# Substitutions in a nanobody designed against a molybdopterin synthase sulfur carrier subunit

Target, the molybdopterin synthase sulfur carrier subunit of Leeuwenhoekiella aequorea: MTITLKYFGQLAEVFETSEETRDLENINVTDLIKEISSGYDLDHIPYQIAVNQRIIDCNEQVNLNDGDTLALLPPFAGG

Starting nanobody (numbered sequentially, not by an antibody scheme): QVQLVESGGGLVQAGGSLRLSCAASGYTDGIELMGWFRQAPGKEREGVAAMIIEDEEPLYADSVKGRFTISRDKGKNTVYLQMDSLKPEDTATYYCAADQGLGPSPYWDHWGQGTQVTVSS

Predicted starting complex, target first:
């Protein structure tokens, strides 16, 4: 399945692009984040995730479907 | 430098509606995101809605989806938050924010002064 990733703020600089696509097997948000962060140090960069137009919690398990868009945004919460 | 000015707050009965406006001025080229945050007394600031400016794609927190609508006045760098079916728990100071992707901070670049929304029962 094909997932579109959009990067905003500091993450666009880290990944050196604002958008990319990934061709992946069945995956949820948590596992996709682990995959795209491989080789990068994202543990110290705060961000917010949205799937398709819905802002999701960092602990929410959301399964991804072919054609879904995942946006990585500057943080929405202050703690 | 970007200035954000919110307007449209006020006092409203539960079940009522308000429309907030946020006008951006200054060096607005390159704004990628505009959004709305809120902070109730004794609580942390939370994101409510945002718009990806290039696509005009709205994003919503679960707590407001279906009740609030973010929209944009094309060509004026103004976003709106239409708030319907208001509840007392929506009472907060509402802040507009904008992000131009300015480094190195991971946080939103620009913030307005806030506008008060009070929803009475």
């Amino acid at each position: 399945m094909t997932i579109t990733l959009k990067y905003f703020g500091q993450l666009a600089e880290v990944f050196e692009t604002s958008e990319e696509t990934r061709d992946l097997e069945n995956i949820n948000v948590t596992d996709l984040i682990k995959e795209i962060s491989s080789g990068y140090d994202l543990d110290h960069i705060p961000y917010q995730i949205a799937v398709n137009q819905r802002i999701i919690d960092c602990n929410e398990q959301v399964n991804l479907n072919d054609g879904d868009t995942l946006a990585l945004l500057p943080p929405f919460a202050g703690g | 430098q970007v200035q954000l000015v919110e307007s449209g707050g006020g006092l409203v009965q539960a079940g009522g509606s308000l429309r907030l406006s946020c006008a951006a001025s200054g060096y607005t080229d390159g704004i990628e995101l505009m959004g709305w945050f809120r902070q109730a007394p004794g609580k942390e600031r939370e994101g409510v809605a945002a718009m990806i400016i290039e696509d005009e794609e709205p994003l919503y927190a679960d707590s407001v989806k279906g009740r609030f609508t973010i929209s944009r006045d094309k060509g004026k760098n103004t976003v709106y938050l239409q708030m319907d079916s208001l509840k007392p728990e929506d009472t907060a100071t509402y802040y507009c924010a904008a992000d131009q992707g300015l480094g190195p901070s991971p946080y939103w670049d620009h913030w307005g002064q806030g506008t008060q929304v009070t929803v009475s029962s």

All structures and binding effects described here were predicted by computation, and none was measured.

## 1. Glu54→Arg and Leu102→Ile

For the Glu54→Arg, Leu102→Ile mutant, we expected stronger binding than for the starting design. In CDR2, Glu54 had made no steady contact, whereas arginine formed a salt bridge with target Glu19. CDR3 position 102 lacked steady contact with either side chain. The charge reversal was therefore the likelier cause, even though binder Asp55 now also lay near that glutamate. Both substitutions were carried forward as the current lead.

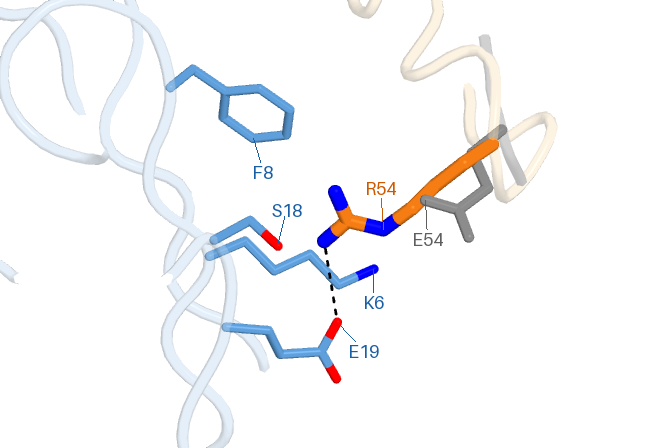
Glu54→Arg with target Lys6, Phe8, Ser18 and Glu19; close-ups show the old side chain in gray, the new one in orange and target residues in blue. Here and below, any dashes link polar atoms that lie close in one sampled model; the text follows the consensus of the predictions, so the two can differ.

## 2. Leu33→Asn, Leu59→Ile and Pro106→Arg

Together, Leu33→Asn, Leu59→Ile and Pro106→Arg were likely very detrimental to binding, relative to the current lead. No reliable complex emerged. Leu33 in CDR1 had rested against target Phe8, Leu73 and Pro74; Leu59 in CDR2 against target Ala50, Gln53, Ile55 and Leu73; and Pro106 in CDR3 against target Gln10 and Pro46. Polar replacements or altered branching could have disturbed any of these patches.

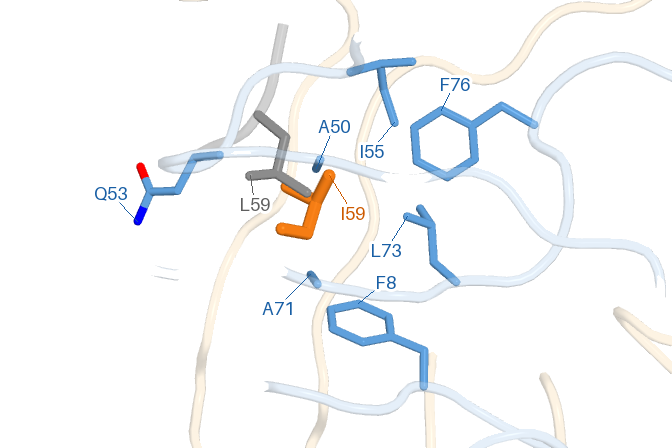
Leu59→Ile with target Ala50, Gln53, Ile55 and Leu73.

## 3. Arg54→His and Leu59→Gln

The predicted effect of Arg54→His with Leu59→Gln, judged against the current lead, was a large reduction in binding. Again, the nanobody could not be placed with confidence. Histidine, shorter and mostly neutral, was a poor candidate for bridging to target Glu19, and glutamine brought an amide to a largely hydrophobic site. Either could have been responsible.

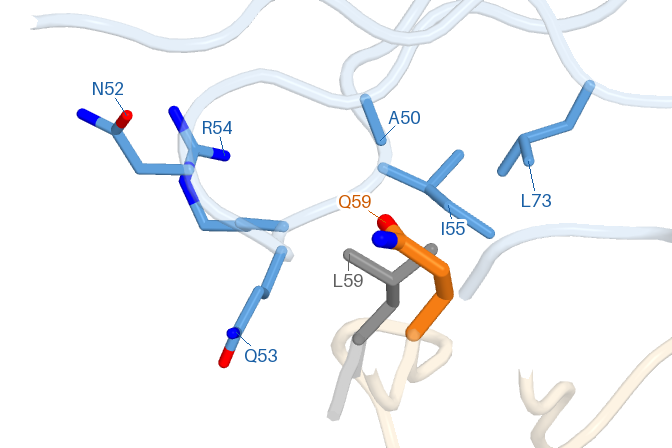
Leu59→Gln with target Ala50, Gln53, Ile55 and Leu73.

## 4. Gly101→Ser and Tyr107→Phe

The thing to know about Gly101→Ser with Tyr107→Phe is that the pair greatly weakened the modelled interaction. Phenylalanine kept tyrosine's contacts with target Pro46 and Pro75, while serine lost glycine's faint ones with target Gly9 and Glu13. Binder Arg54 gained a hydrogen bond to the backbone of target Ser18. However, binder Pro106 left target Pro46, and binder Trp108 lost its hydrogen bond to the backbone of target Pro74, suggesting that CDR3 sat less well.

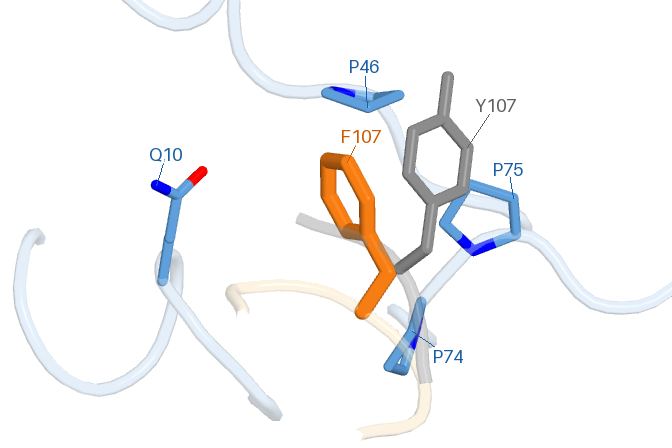
Tyr107→Phe with target Gln10, Pro46, Pro74 and Pro75.

## 5. Pro104→Arg

Introducing Pro104→Arg gave no real shift in predicted binding. This CDR3 proline had made no steady contact, and arginine only grazed target Gln10, to which the backbone of binder Gly103 gained a hydrogen bond. These peripheral additions apparently counted for little, and the current lead stayed.

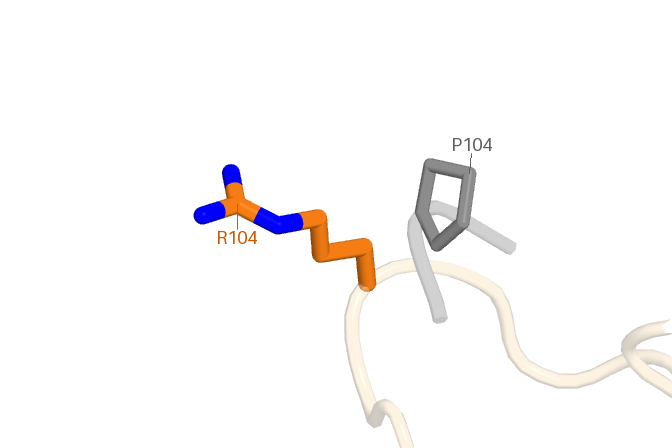
Pro104→Arg, with no target residue near enough to be drawn.

## 6. Arg54→Asn

For the Arg54→Asn mutant, we expected weaker binding than the current lead's. The short, neutral asparagine lost the salt bridge to target Glu19 and found no other partner. Binder Asp55 no longer lay near that glutamate, and binder Tyr107 gained contact with target Gly79, but these did not compensate. This single substitution supported crediting arginine for the gain in mutant 1.

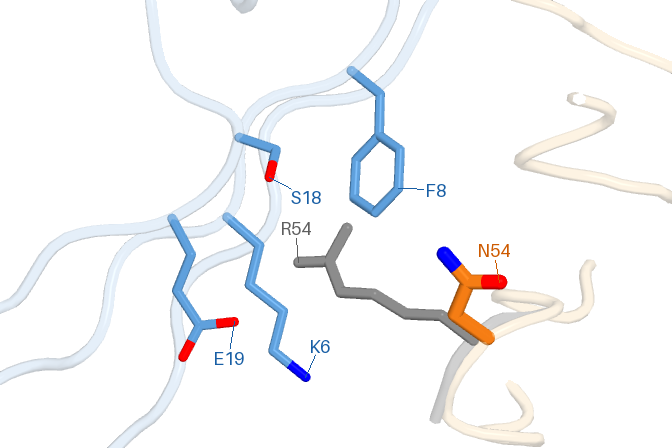
Arg54→Asn with target Lys6, Phe8, Ser18 and Glu19.

## 7. Arg54→Glu and Pro106→Lys

Arg54→Glu with Pro106→Lys was likely highly detrimental relative to the current lead. Glutamate gave up the bridge to target Glu19, and lysine lost proline's contacts with target Gln10 and Pro46. The nanobody shifted: its Tyr107 gained a hydrogen bond to the backbone of target Pro46, but its Leu59 left target Ala50 and Ile55. Removing the rigid proline may have loosened CDR3, compounding the loss of arginine.

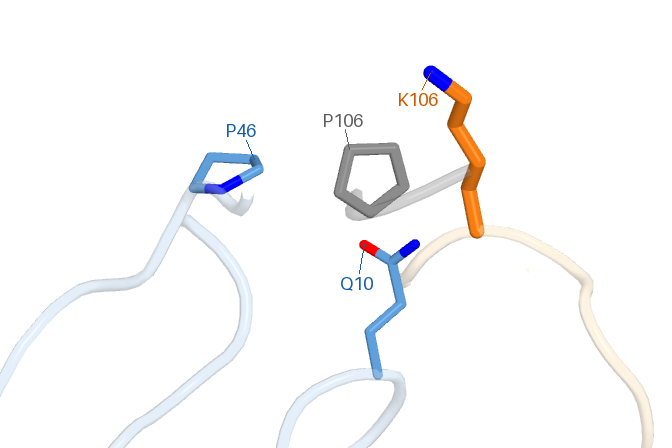
Pro106→Lys with target Gln10 and Pro46.

## 8. Asp55→Trp

The computed effect of Asp55→Trp was a large reduction in binding compared with the current lead. This CDR2 aspartate had formed a salt bridge with target Lys6. Tryptophan lay against the lysine but could not pair with its charge, and binder Arg54 also lost its bridge to target Glu19. Losing both bridges seemed to far outweigh relieving the repulsion between the aspartate and that glutamate.

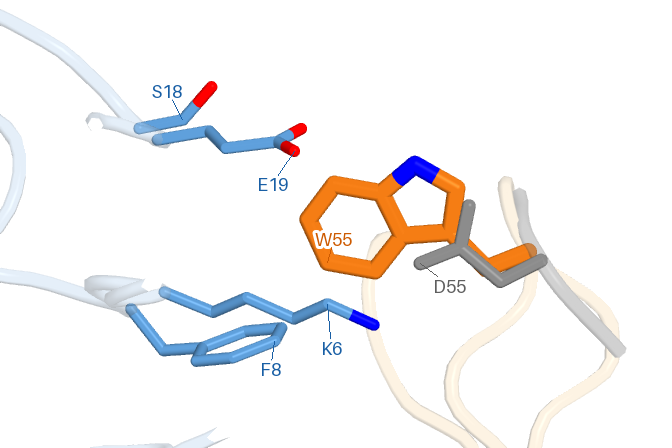
Asp55→Trp with target Lys6, Phe8, Ser18 and Glu19.

## 9. Asp99→Phe

The point about Asp99→Phe is that it strengthened the predicted interaction. In CDR3, aspartate had only brushed target Gly9 and Pro74, whereas phenylalanine fitted against both and against target Phe8. An aromatic ring plausibly suited this nonpolar surface better than a carboxylate. Binder Arg54 traded its salt bridge for contact with target Phe8 and a hydrogen bond to the backbone of target Ser18. This mutant became the current lead.

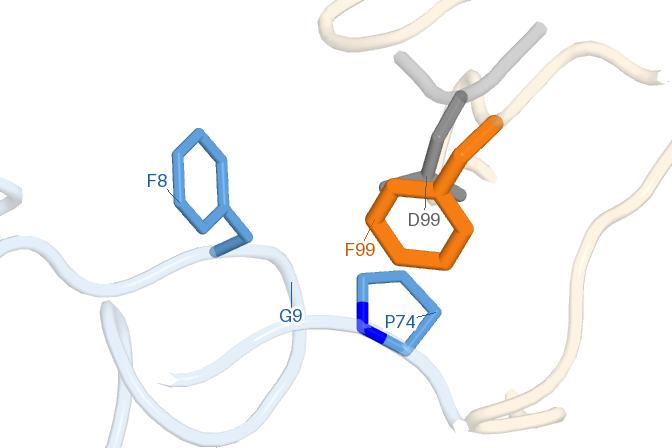
Asp99→Phe with target Phe8, Gly9 and Pro74.

## 10. Glu56→Asp

Introducing Glu56→Asp left modelled binding about where it was. Neither acid made steady contact from this CDR2 position, so shortening the side chain probably mattered little. Binder Glu32 gained a hydrogen bond to the backbone of target Gly9, but the substitution was not kept.

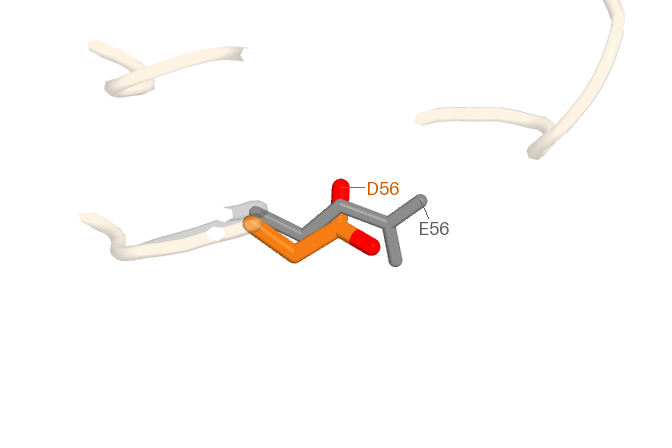
Glu56→Asp, with no target residue near enough to be drawn.

## 11. Asp29→Phe, Leu33→Val and Glu57→Thr

For the Asp29→Phe, Leu33→Val, Glu57→Thr mutant, we expected stronger binding than the current lead's. CDR1 position 29 had no steady contact before or after. Valine kept target Phe8 and Leu73 but lost Pro74. In CDR2, threonine gave up glutamate's salt bridge to target Lys6, only skimming that residue and target Asn52 and Gln53. Binder Glu32 gained the hydrogen bond to target Gly9, and binder Asp55 no longer lay near target Glu19.

Removing two acids may have helped against an acidic target, but the contacts did not single out a cause. All three substitutions entered the current lead.

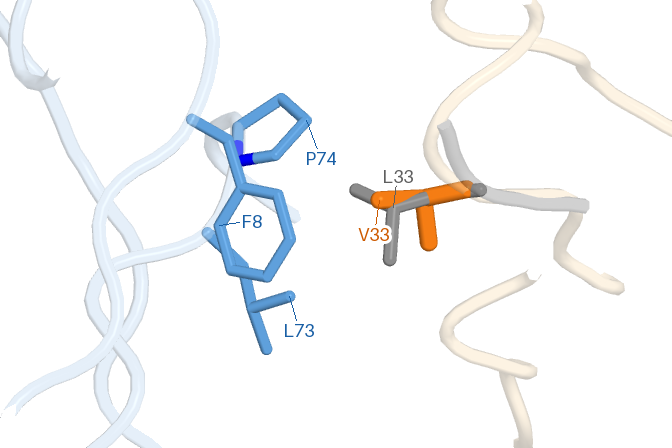
Leu33→Val with target Phe8, Leu73 and Pro74.

## 12. Asp55→Asn and Pro106→Glu

Asp55→Asn with Pro106→Glu was likely very harmful to binding, relative to the current lead. Neutral asparagine reduced the salt bridge with target Lys6 to a faint touch. Glutamate kept target Pro46, added Gly9 and Gln10, and hydrogen-bonded to the latter's backbone. Yet binder Glu32 and Arg54 lost their hydrogen bonds, and binder Val33 left target Leu73. The result fitted a need for charge at position 55, without isolating it.

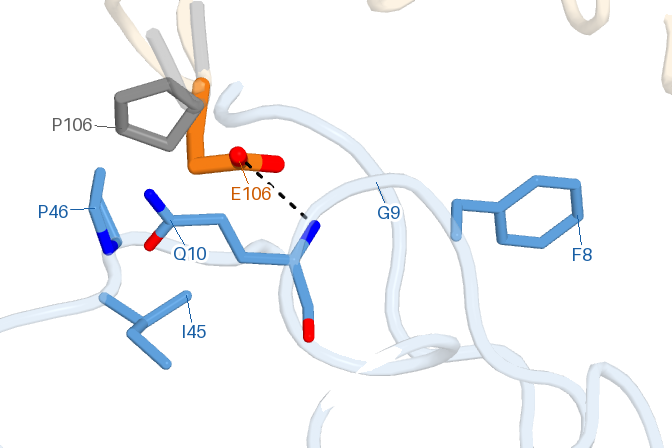
Pro106→Glu with target Gly9, Gln10 and Pro46.

## 13. Ile52→Pro

The predicted effect of Ile52→Pro, against the current lead, was a steep reduction in binding. Proline still met target Phe8, as isoleucine had, but binder Glu32 and Phe99 both lost that ring, and binder Pro58 left target Gln53. Proline restricts the backbone and lacks an amide hydrogen, so it may have distorted CDR2 and the cluster around target Phe8.

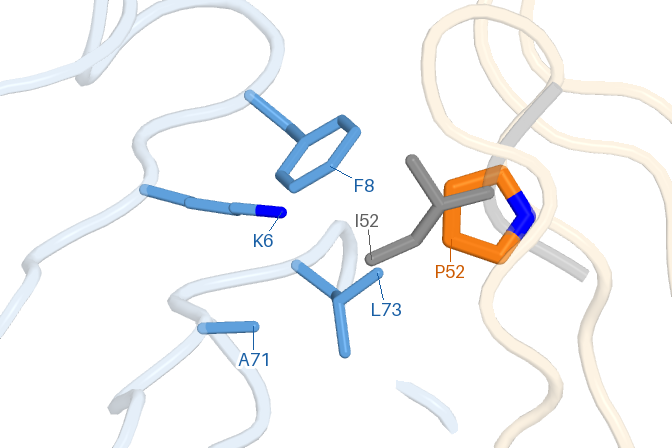
Ile52→Pro with target Lys6, Phe8, Ala71 and Leu73.

## 14. Glu32→Arg, Gly101→Pro and Pro104→Trp

What stood out about Glu32→Arg, Gly101→Pro and Pro104→Trp was that together they sharply weakened the computed interaction. Arginine in CDR1 stayed against target Phe8 but lost the hydrogen bond to target Gly9. Proline, like glycine, only grazed that residue, while tryptophan made fuller contact with target Gln10 and reached Glu13. Binder Val33 lost target Leu73, and binder Arg54 lost both its partners. Added contact at the edge apparently could not offset these losses.

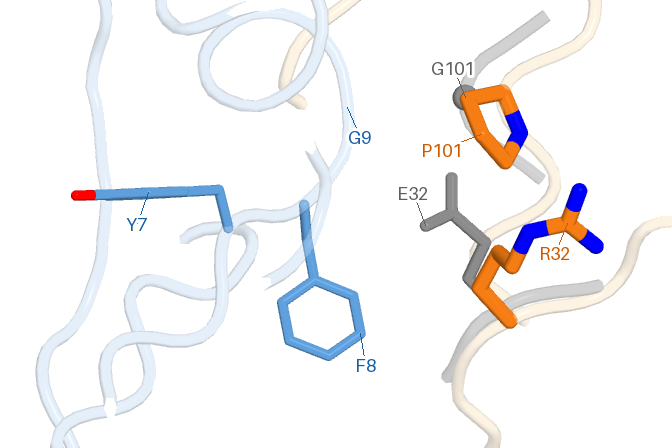
Glu32→Arg and Gly101→Pro with target Tyr7, Phe8 and Gly9.

## 15. Glu32→Trp, Arg54→Tyr and Trp108→Leu

Introducing Glu32→Trp, Arg54→Tyr and Trp108→Leu brought a severe decline in predicted binding. No dependable binding arrangement was found. Trp108 in CDR3 had lain against target Pro74 and Phe76 and hydrogen-bonded to the backbone of target Pro74 and Pro75. Leucine has neither its broad ring nor its side-chain donor, though two new aromatics could equally have crowded target Phe8.

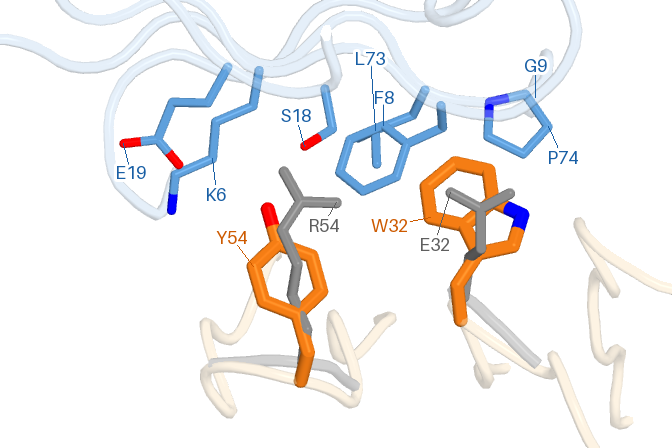
Glu32→Trp and Arg54→Tyr, laid onto the earlier design's pose, with target Phe8, Gly9, Ser18 and Glu19.

## 16. Arg54→Asn, Phe99→Ile and Gly101→Met

For the Arg54→Asn, Phe99→Ile, Gly101→Met mutant, we expected much weaker binding than the current lead's. Asparagine and methionine made no steady contact, and isoleucine kept only target Pro74, losing Phe8 and Gly9. Binder Glu32 also lost its hydrogen bond. Target Phe8 was thus deprived of two partners, and hydrophobicity alone at position 99 did not reproduce the ring's reach.

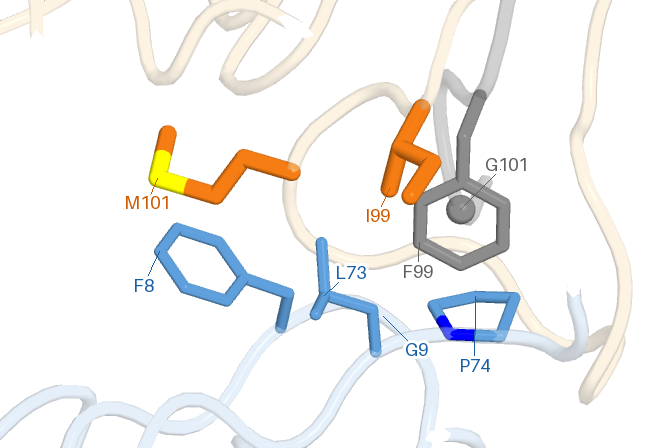
Phe99→Ile and Gly101→Met with target Phe8, Gly9, Leu73 and Pro74.

## 17. Arg54→Ala and Phe99→Asp

Arg54→Ala with Phe99→Asp was likely strongly detrimental relative to the current lead. Alanine lost target Phe8 and Ser18, aspartate retained only target Pro74, and the hydrogen bond from binder Glu32 disappeared. Both losses agreed with the single substitutions in mutants 6 and 9, so each probably contributed.

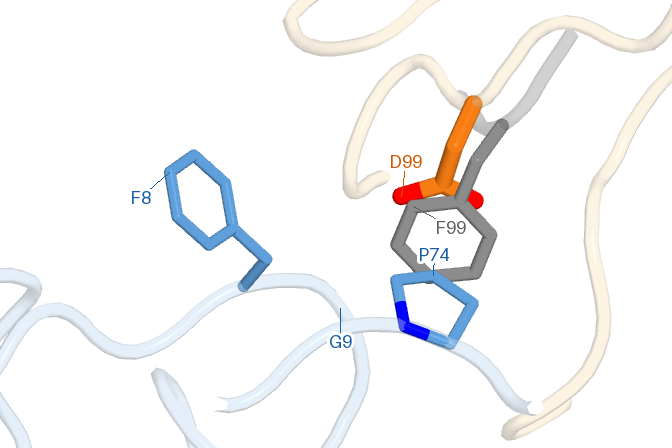
Phe99→Asp with target Phe8, Gly9 and Pro74.

## 18. Thr57→Ile and Pro58→Ala

The modelled effect of Thr57→Ile with Pro58→Ala, judged against the current lead, was a reduction in binding. Isoleucine pressed more fully on target Lys6, but alanine kept little of proline's contact with target Gln53. Although binder Lys65 reached target Gln53 and Arg54, the nanobody's own Arg54 lost both partners and its Glu32 lost a hydrogen bond. CDR2 may have settled less favorably.

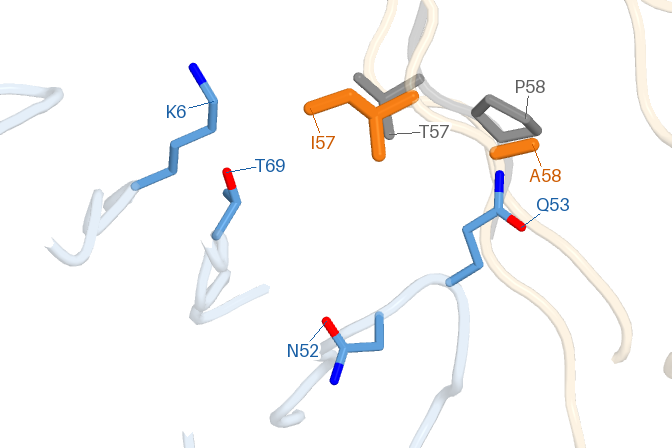
Thr57→Ile and Pro58→Ala with target Lys6, Asn52 and Gln53.

## 19. Val33→Ile

The notable thing about Val33→Ile was that it left the predicted interaction essentially unchanged. Isoleucine kept target Phe8 and exchanged target Leu73 for Pro74, while binder Ala50 lost target Phe76. The site seemed to accept either aliphatic side chain, and valine was retained.

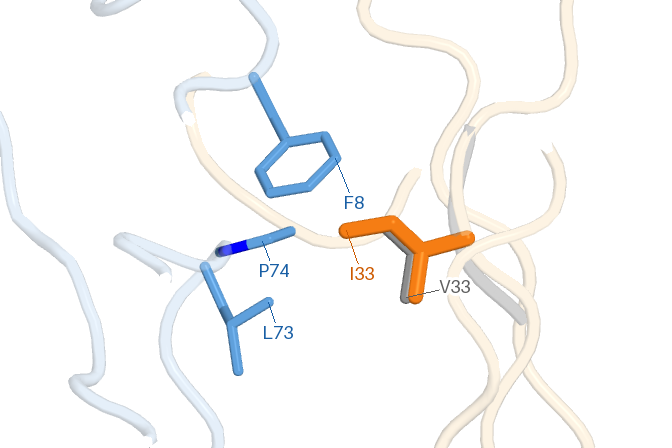
Val33→Ile with target Phe8, Leu73 and Pro74.

## 20. The final design and what the target wants

The best design was mutant 11, carrying Asp29→Phe, Leu33→Val, Glu54→Arg, Glu57→Thr, Asp99→Phe and Leu102→Ile. Its interface was modelled with confidence, and its predicted binding was far stronger than the starting design's.

Final sequence: QVQLVESGGGLVQAGGSLRLSCAASGYTFGIEVMGWFRQAPGKEREGVAAMIIRDETPLYADSVKGRFTISRDKGKNTVYLQMDSLKPEDTATYYCAAFQGIGPSPYWDHWGQGTQVTVSS

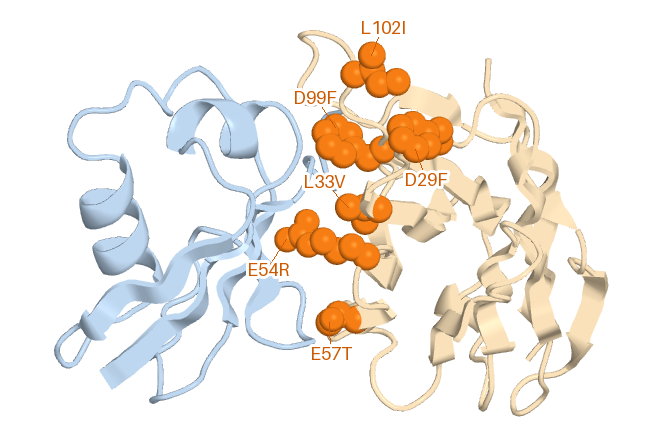
The final complex, with the target pale blue, the binder pale orange and side chains that differ from the start as orange spheres.

The predictions favored surrounding target Phe8 with an aromatic ring at binder position 99, aliphatic side chains at 33 and 52, and binder Glu32 and Arg54, which also hydrogen-bonded to the target backbone. They favored an acid at binder position 55 facing target Lys6, whereas the second acid at 57 appeared dispensable.

The target's Pro74–Phe76 stretch was held by binder Trp108 and Tyr107, helped by Phe37, Gly47 and Ala50. Binder Leu59 covered a hydrophobic patch, next to backbone hydrogen bonds from binder Tyr60 and a salt bridge from binder Asp62 to target Arg54. These positions were changed only in combinations, or not at all, so their individual needs remained uncertain. Binder positions 56 and 104 tolerated the single changes tried.

The predictions argued against proline at binder position 52, a short side chain at 54, tryptophan at 55 and aspartate at 99. Less directly, they discouraged replacing binder Leu59, Gly101, Pro106 or Trp108, or gaining peripheral contacts at the expense of the cluster around target Phe8.